The target is a bacterial DUF4440 domain-containing protein.

Target sequence: MSIDDEILACESALVNAQLTSDVAVLDRLLDDQLVFTAIDGTLASKADDLSLHRSGRLRITKMDPLDRQLLHLGGTSVVSVRMDAEAVMDGAPVTATLRYTRVWHKRSDGWRLVAGHMSTVP

Starting minibinder: MEERNYTVRVGDARVEATAIRERLGENRYRMTLYLRFINRGRSAYVRVTVEGDSDDDEDVERLIRAAANFLQGFRLSQ

Folding the sequences together gives this model.
């Protein structure tokens, strides 16, 4: 299995866990020291993400990746991907097009997401 | 479509929004929101779409807050 295939599987598992709010899978995929930068520049942690999914305030109903690019640097891989997302947040349907940069790092027990950044798409 | 401007508070942040309204049918509206988050001298523009069953200002402000919470609290691919 190529590194491309491994990272695409991680990306697919992440999206599927988000679509189902599968906190156990998210807990496994997200590194304990994850640093995520939200659209307004604020930082969020793994705990923040898990708490949001546990709260039931967010239901993601669509996450369609487009224009995905991968860069492999040994035990670290960088992904840039456009996401066409649909969700219900606090009872309101929301649709957004976003671009993510994600950094996956390989540990002894598999790949972990260690960093991410959400940006606008014009 | 109608364009209106809003300012709402989400936590400690001020969110300015330009909302462009499109009627989809009876009691169905689509709002294209151009959001500007103003937090400690920083700002970011983002375009999101929300749907609701009313275009009253109070309901549009509720949709703006939901979209802002989605973008601040939601990490789609963390």
């Amino acid at each position: 299995m190529s590194i491309d295939d491994e990272i695409l599987a991680c990306e697919s598992a992440l999206v599927n866990a988000q679509l189902t709010s599968d906190v156990a899978v998210l807990d496994r995929l997200l590194d304990d020291q994850l640093v995520f930068t939200a659209i307004d520049g604020t930082l969020a942690s793994k705990a923040d993400d898990l708490s949001l999914h546990r709260s039931g305030r967010l239901r993601i109903t669509k996450m369609d990746p487009l224009d995905r690019q991968l860069l492999h640097l040994g035990g670290t891989s960088v992904v840039s991907v456009r996401m066409d997302a649909e969700a219900v947040m606090d009872g309101a349907p929301v649709t957004a097009t976003l671009r993510y940069t994600r950094v996956w790092h390989k540990r002894s027990d598999g790949w972990r997401l260690v960093a991410g950044h959400m940006s606008t798409v014009p | 479509m109608e364009e209106r401007n809003y300012t709402v508070r989400v936590g400690d942040a001020r969110v300015e929004a330009t909302a462009i309204r499109e009627r989809l049918g009876e009691n169905r509206y689509r709002m294209t929101l151009y959001l500007r988050f103003i937090n400690r001298g920083r700002s970011a523009y983002v375009r999101v779409t929300v749907e609701g069953d009313s275009d009253d200002d109070e309901d549009v402000e509720r949709l703006i807050r939901a979209a802002a919470n989605f973008l601040q609290g939601f990490r789609l691919s963390q």

Every structure and outcome here is a computational prediction, and none has been confirmed by experiment.

## Design 1

What do the binder mutations F37H and A66L do to the interaction with the target? They are predicted to loosen it greatly, so the starting sequence remains the parent, the best design so far.

In the parent, F37 on strand 3 rests against target I39 and D40, while A66 on the helix grazes target M89 and A92. The variant cannot be placed reliably, so its contacts are unknown. A more polar ring at 37 or crowding at 66 could be responsible.

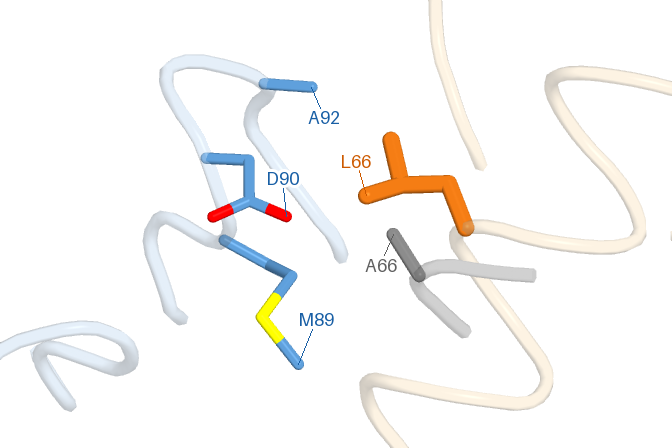
A66L beside target M89, D90 and A92, with the old side chain gray, the new one orange and target residues blue. These views use one predicted model apiece and draw its polar contacts as dashes; the text follows the consensus of the predictions, so the two can differ.

## Design 2

Would the V48A and R75K variant bind more weakly than the parent, or more strongly? More strongly, by prediction, and it becomes the parent.

Binder V48 on strand 4 sits against target A96, whereas alanine only brushes target T95 and A96. In a binder loop, R75 leans on target A44, whereas lysine skims target T42 and A44. These lighter contacts do not explain the gain.

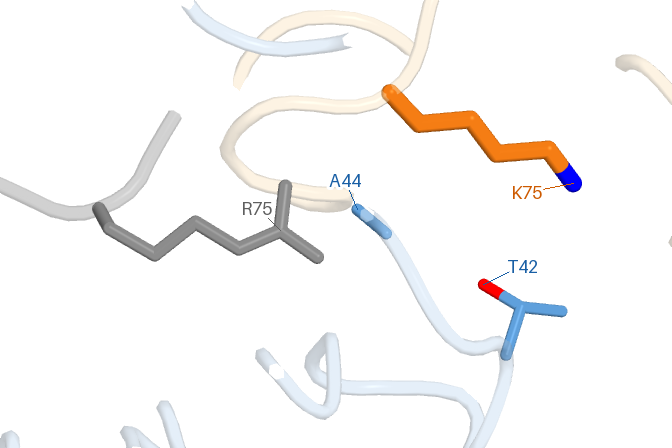
R75K near target T42 and A44, with the old binder laid onto the new pose.

## Design 3

True or false: would N39G with L71H favor binding? False; the pair is predicted to disfavor it strongly, and the parent stays.

On the binder's helix, L71 nestles against target L98, but histidine only grazes target I39, A96, L98 and M118. This greasy patch probably suits a polar ring poorly. Glycine gives up binder N39's faint contact with target D40 and T42. Binder F37 and A67 also leave target I39 and V94, respectively, although binder N69 gains a hydrogen bond to target D90.

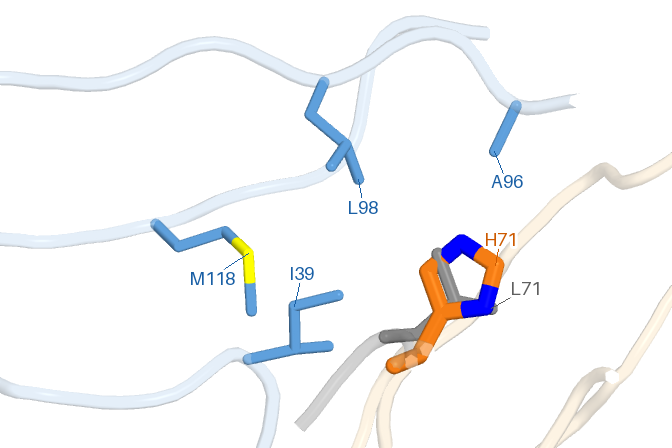
L71H among target I39, A96, L98 and M118.

## Design 4

What do F37I and Y45W do to the interaction? Nothing notable; the predicted interaction holds, and neither mutation is kept.

Isoleucine at binder position 37 still meets target D40 but loses target I39. Tryptophan at 45, like tyrosine, hardly reaches target T120. Binder N39 gains a hydrogen bond to target D40, while binder L71 slips off target L98, so gains and losses may cancel.

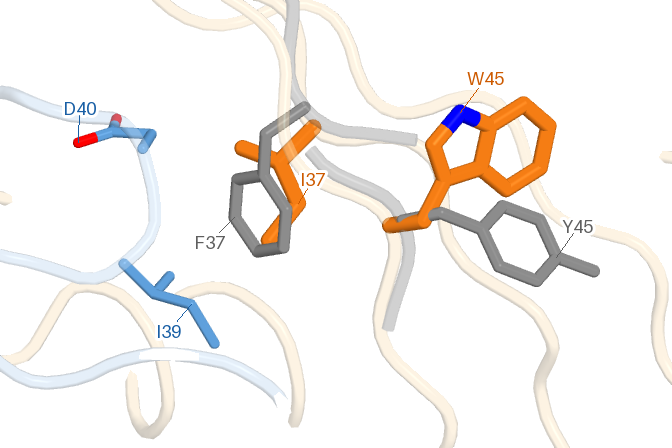
F37I and Y45W with target I39 and D40.

## Design 5

Would the A44V and R47E variant bind more weakly or more strongly? Probably neither; predicted binding is roughly equal, and the parent is unchanged.

Both positions lie on the binder's strand 4. Valine at 44 keeps a light touch on target I39 and extends it to target D40 and T120. Position 47 only brushes target A96 with either charge, which suggests that these side chains contribute little directly.

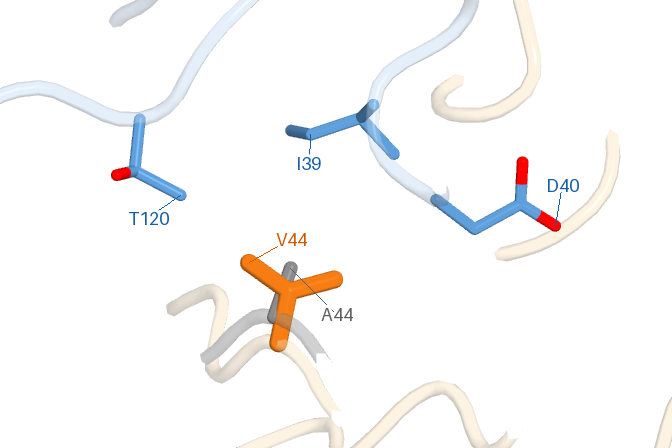
A44V near target I39, D40 and T120.

## Design 6

Is it true that R47V with S77D would favor binding? True, according to the prediction, and both mutations pass into the parent.

Valine at binder position 47 grazes target T95 and A96, much as arginine grazes A96. Loop position 77 has no lasting target contact before or after. The contacts leave the gain unexplained, though valine's preference for strands might steady strand 4.

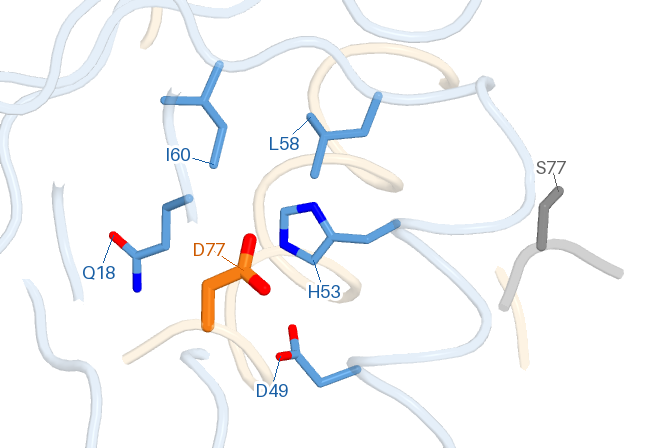
S77D with target Q18, D49, H53, L58 and I60, the old binder overlaid on the new pose.

## Design 7

How do T49S and E51D affect the interaction? They loosen it in the prediction and are dropped.

Binder positions 49 and 51 on strand 4 form backbone hydrogen bonds with target T95 and P93, respectively. These persist, as does the packing against P93, so the contacts offer no explanation. Serine and aspartate generally favor strands less than the residues they replace, which may matter here.

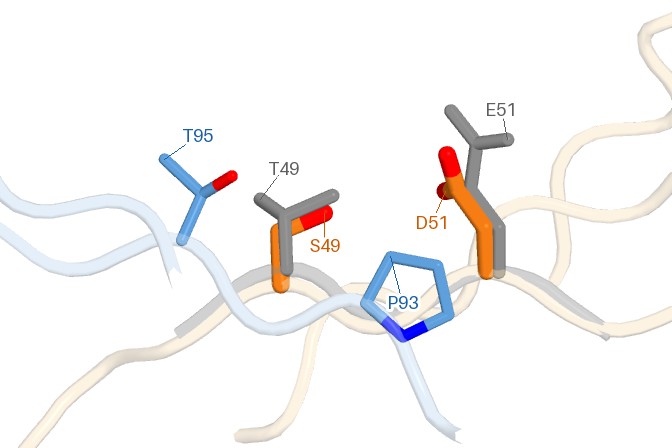
T49S and E51D opposite target P93 and T95.

## Design 8

Would N69R with G73M make binding weaker or stronger? Stronger is the prediction, and this design becomes the parent.

Binder G73, just past the helix, scarcely reaches target L52, while methionine settles against target F36, A38, A44 and D49. Arginine at binder position 69 keeps the contact with target M89 and adds a salt bridge to target D90, despite lying near the positive target R57. Binder L71 gains packing and a backbone hydrogen bond with target I39, and binder Q72 now presses on target D40. Both the buried surface and the charge pair plausibly help, but their shares cannot be separated.

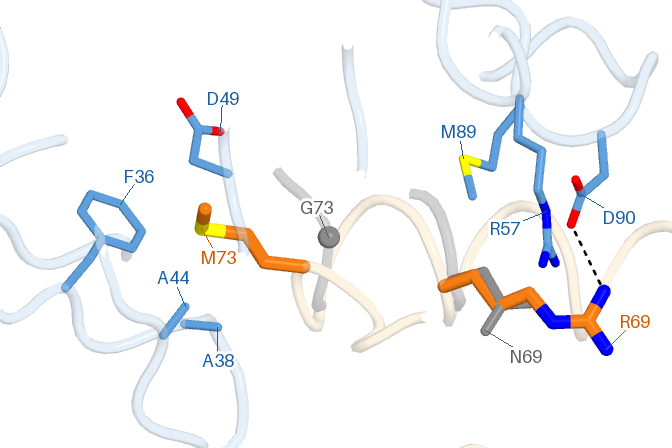
G73M and N69R with target F36, A38, A44, D49, R57, M89 and D90.

## Design 9

True or false: would V46G with E51D favor binding? False; they are expected to disfavor it, and the parent stands.

Binder V46 fits against target I39 and T120, which glycine hardly touches. Aspartate at 51 loses the backbone hydrogen bond and most contact with target P93. Some packing appears elsewhere, but binder N39 loses its hydrogen bonds to target D40 and T42, and binder L71 its backbone bond to target I39. Either mutation could unsettle strand 4.

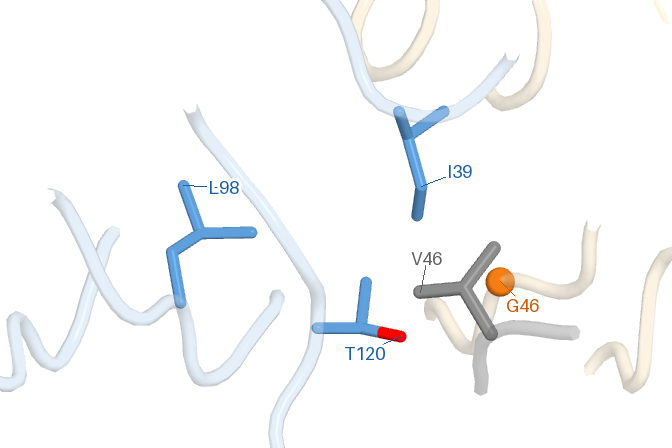
V46G beside target I39, L98 and T120.

## Design 10

What happens to the interaction with A13T and M73Y? The modelled interaction loosens, so neither is carried forward.

Threonine at 13, on the binder's strand 2, turns a faint contact with target D40 into a hydrogen bond. Tyrosine at 73 hydrogen-bonds to target D49 and retains much of methionine's packing, but misses target A38. Meanwhile, binder N39 loses its bonds to target D40 and T42. The new hydrogen bonds apparently fail to repay what is lost.

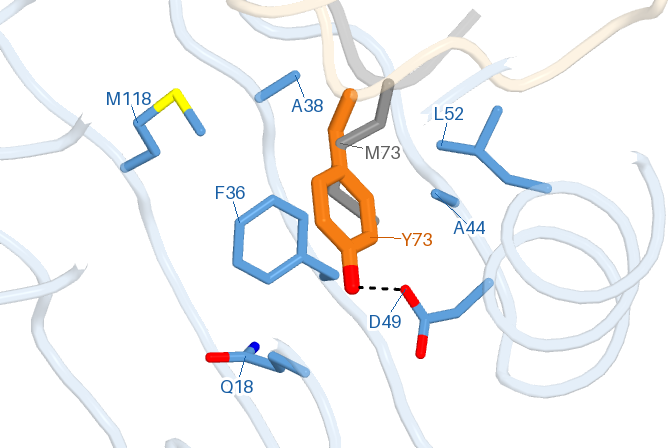
M73Y among target residues including F36, A38, A44 and D49.

## Design 11

Would the E51F and R69Y variant bind more weakly or more strongly? Much more weakly, as computed, and it is set aside.

Phenylalanine at binder position 51 preserves the backbone bond and packing with target P93. Tyrosine at 69 still lies on target M89, but forfeits the salt bridge to target D90 while removing the like charge near target R57. Among other shifts, binder V46 leaves target I39. The missing salt bridge is a plausible cost, though E51F may share the blame.

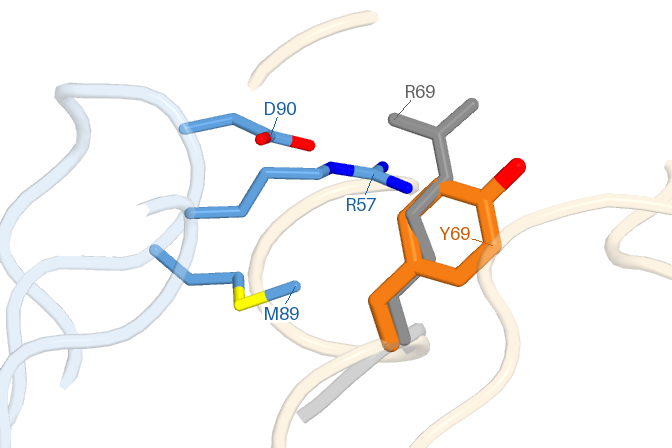
R69Y near target R57, M89 and D90.

## Design 12

Is it true that N39F with L71F would favor binding? False; predicted binding falls sharply, and the parent is retained.

Binder N39 on strand 3 hydrogen-bonds to target D40 and T42, which a phenylalanine side chain cannot do. At binder position 71, phenylalanine keeps leucine's contacts and adds target A96, yet binder A66, Q72 and L76 lose their packing against target M89, T42 and S51, respectively. The larger ring may be nudging the helix out of place.

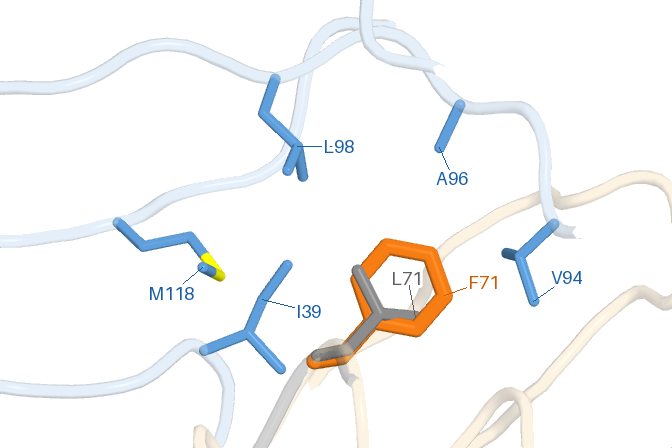
L71F among target I39, V94, A96, L98 and M118.

## Design 13

What do A48Y and L76Y do to the interaction? They are predicted to loosen it severely, and both are discarded.

Binder A48 lightly touches target V94, T95 and A96, while L76 in the binder's loop lies against target S51, L52 and R57. No dependable arrangement emerges for the variant, so there are no new contacts to compare. Tyrosine may simply be too large at one site or both.

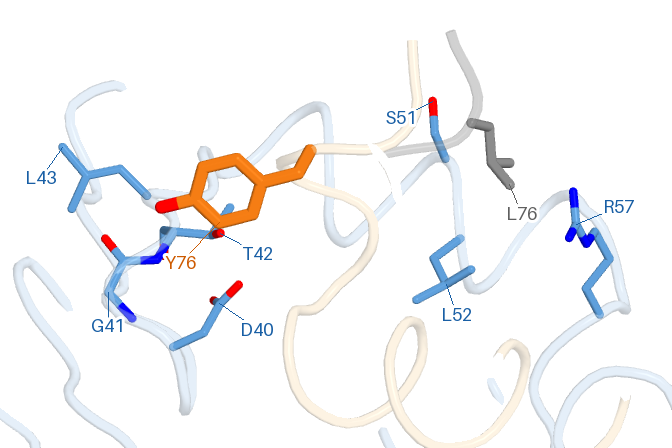
L76Y near target S51, L52 and R57, with the variant laid onto the earlier design's pose.

## Design 14

Would V46A with R69Q make binding weaker or stronger? Weaker, the prediction says, and the parent stays.

Alanine at binder position 46 only skims target I39 and T120. Glutamine at 69 hydrogen-bonds to target R57 but gives up the packing on target M89 and the salt bridge to target D90. Binder N39 and L71 also lose their hydrogen bonds to the target. These losses seem to outweigh new packing elsewhere, such as binder F74 on target L52.

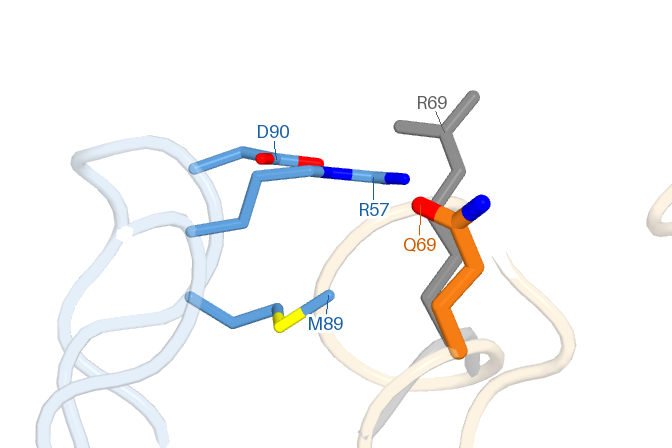
R69Q beside target R57, M89 and D90.

## Design 15

True or false: would Q72M with M73L favor binding? False; the pair is predicted to disfavor it and is not kept.

At the end of the binder's helix, Q72 hydrogen-bonds to target D40 and rests against it and target T42. Methionine retains only the packing on D40. Leucine at binder position 73 still meets target F36, A38 and A44, but no longer target D49. The lost polar bond and the shorter reach could each contribute.

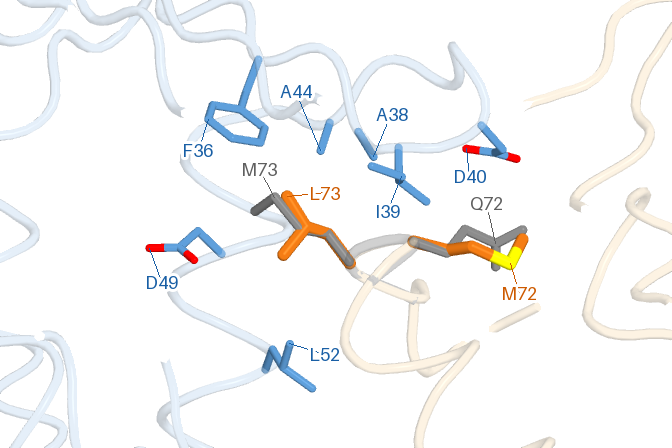
M73L and Q72M with target residues including F36, A38, D40, A44 and D49.

## Design 16

How do L71F and L76V change the interaction? The computed interaction becomes far looser, leaving the parent in place.

Phenylalanine at binder position 71 again adds target A96 to leucine's contacts. Valine at 76 holds target S51 but falls short of target L52 and R57. Binder N39 loses its hydrogen bonds, and binder V46 leaves target I39. Both designs containing L71F fare very poorly, which casts suspicion on the ring, although neither tests it alone.

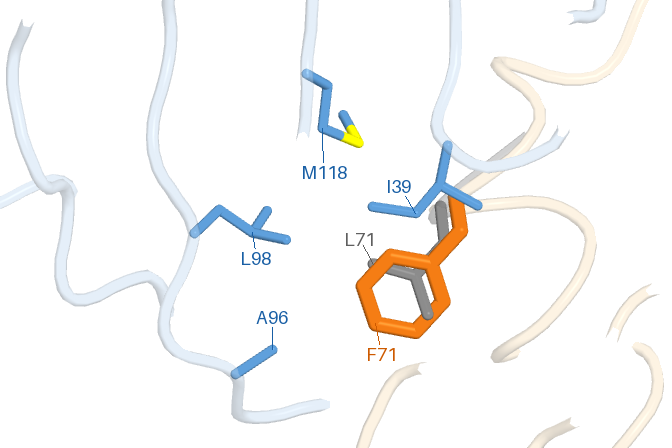
L71F with target I39, A96, L98 and M118.

## Design 17

Would the V46L and A66I variant bind more weakly or more strongly? Far more weakly, by prediction, so the parent remains.

Leucine at binder position 46 meets target I39 and T120 as valine does. Isoleucine at 66 spreads from target M89 onto target D90 and A92. Contacts appear elsewhere too, but nearby binder A67 and R69 lose their packing on target V94 and M89, respectively. Bulk at 66 may wedge the helix away, an idea that also fits the design containing A66L.

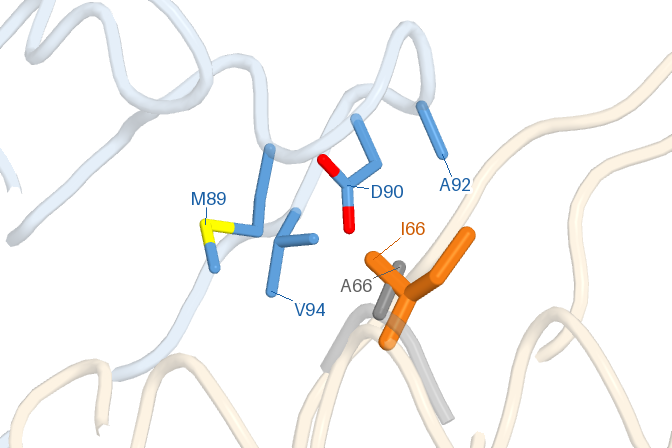
A66I beside target M89, D90, A92 and V94.

## What the target wants from a binder

The best overall is design 8, which carries R47V, V48A, N69R, G73M, R75K and S77D. It is predicted to bind far better than the start, and its interface is modelled with confidence.

Final sequence: MEERNYTVRVGDARVEATAIRERLGENRYRMTLYLRFINRGRSAYVVATVEGDSDDDEDVERLIRAAARFLQMFKLDQ

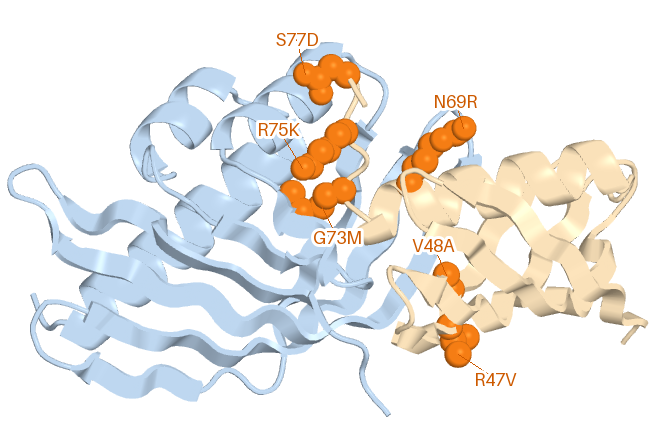
The whole final complex, with the target pale blue, the binder pale orange and side chains that differ from the start as orange spheres.

Because mutations come in pairs, each preference is an inference. The predictions favor closely fitted hydrophobic side chains: binder F37 and V46 on target I39, binder F70 on target L58, A87 and M89, and binder L71 on target I39 and L98. Beyond the helix, they favor a flexible methionine at 73 against target F36, A38, A44 and D49, and leucine at 76 against target S51, L52 and R57.

Around this packing, they favor a strand that pairs its backbone with target T95 and P93 through binder T49 and E51. They also favor amides at binder 39 and 72 for target D40, and arginine at 69 for target D90. In the final model, binder K75 forms a salt bridge with target D48 and bonds to the backbone of target L43, although binder D77 puts a like charge near that same D48.

The predictions argue against bulk at binder 48 and 66, rings at 71 and 73, a side chain smaller or larger than valine at 46, and aspartate at 51. They tend to favor preserving the existing fit over adding a contact that displaces its neighbors.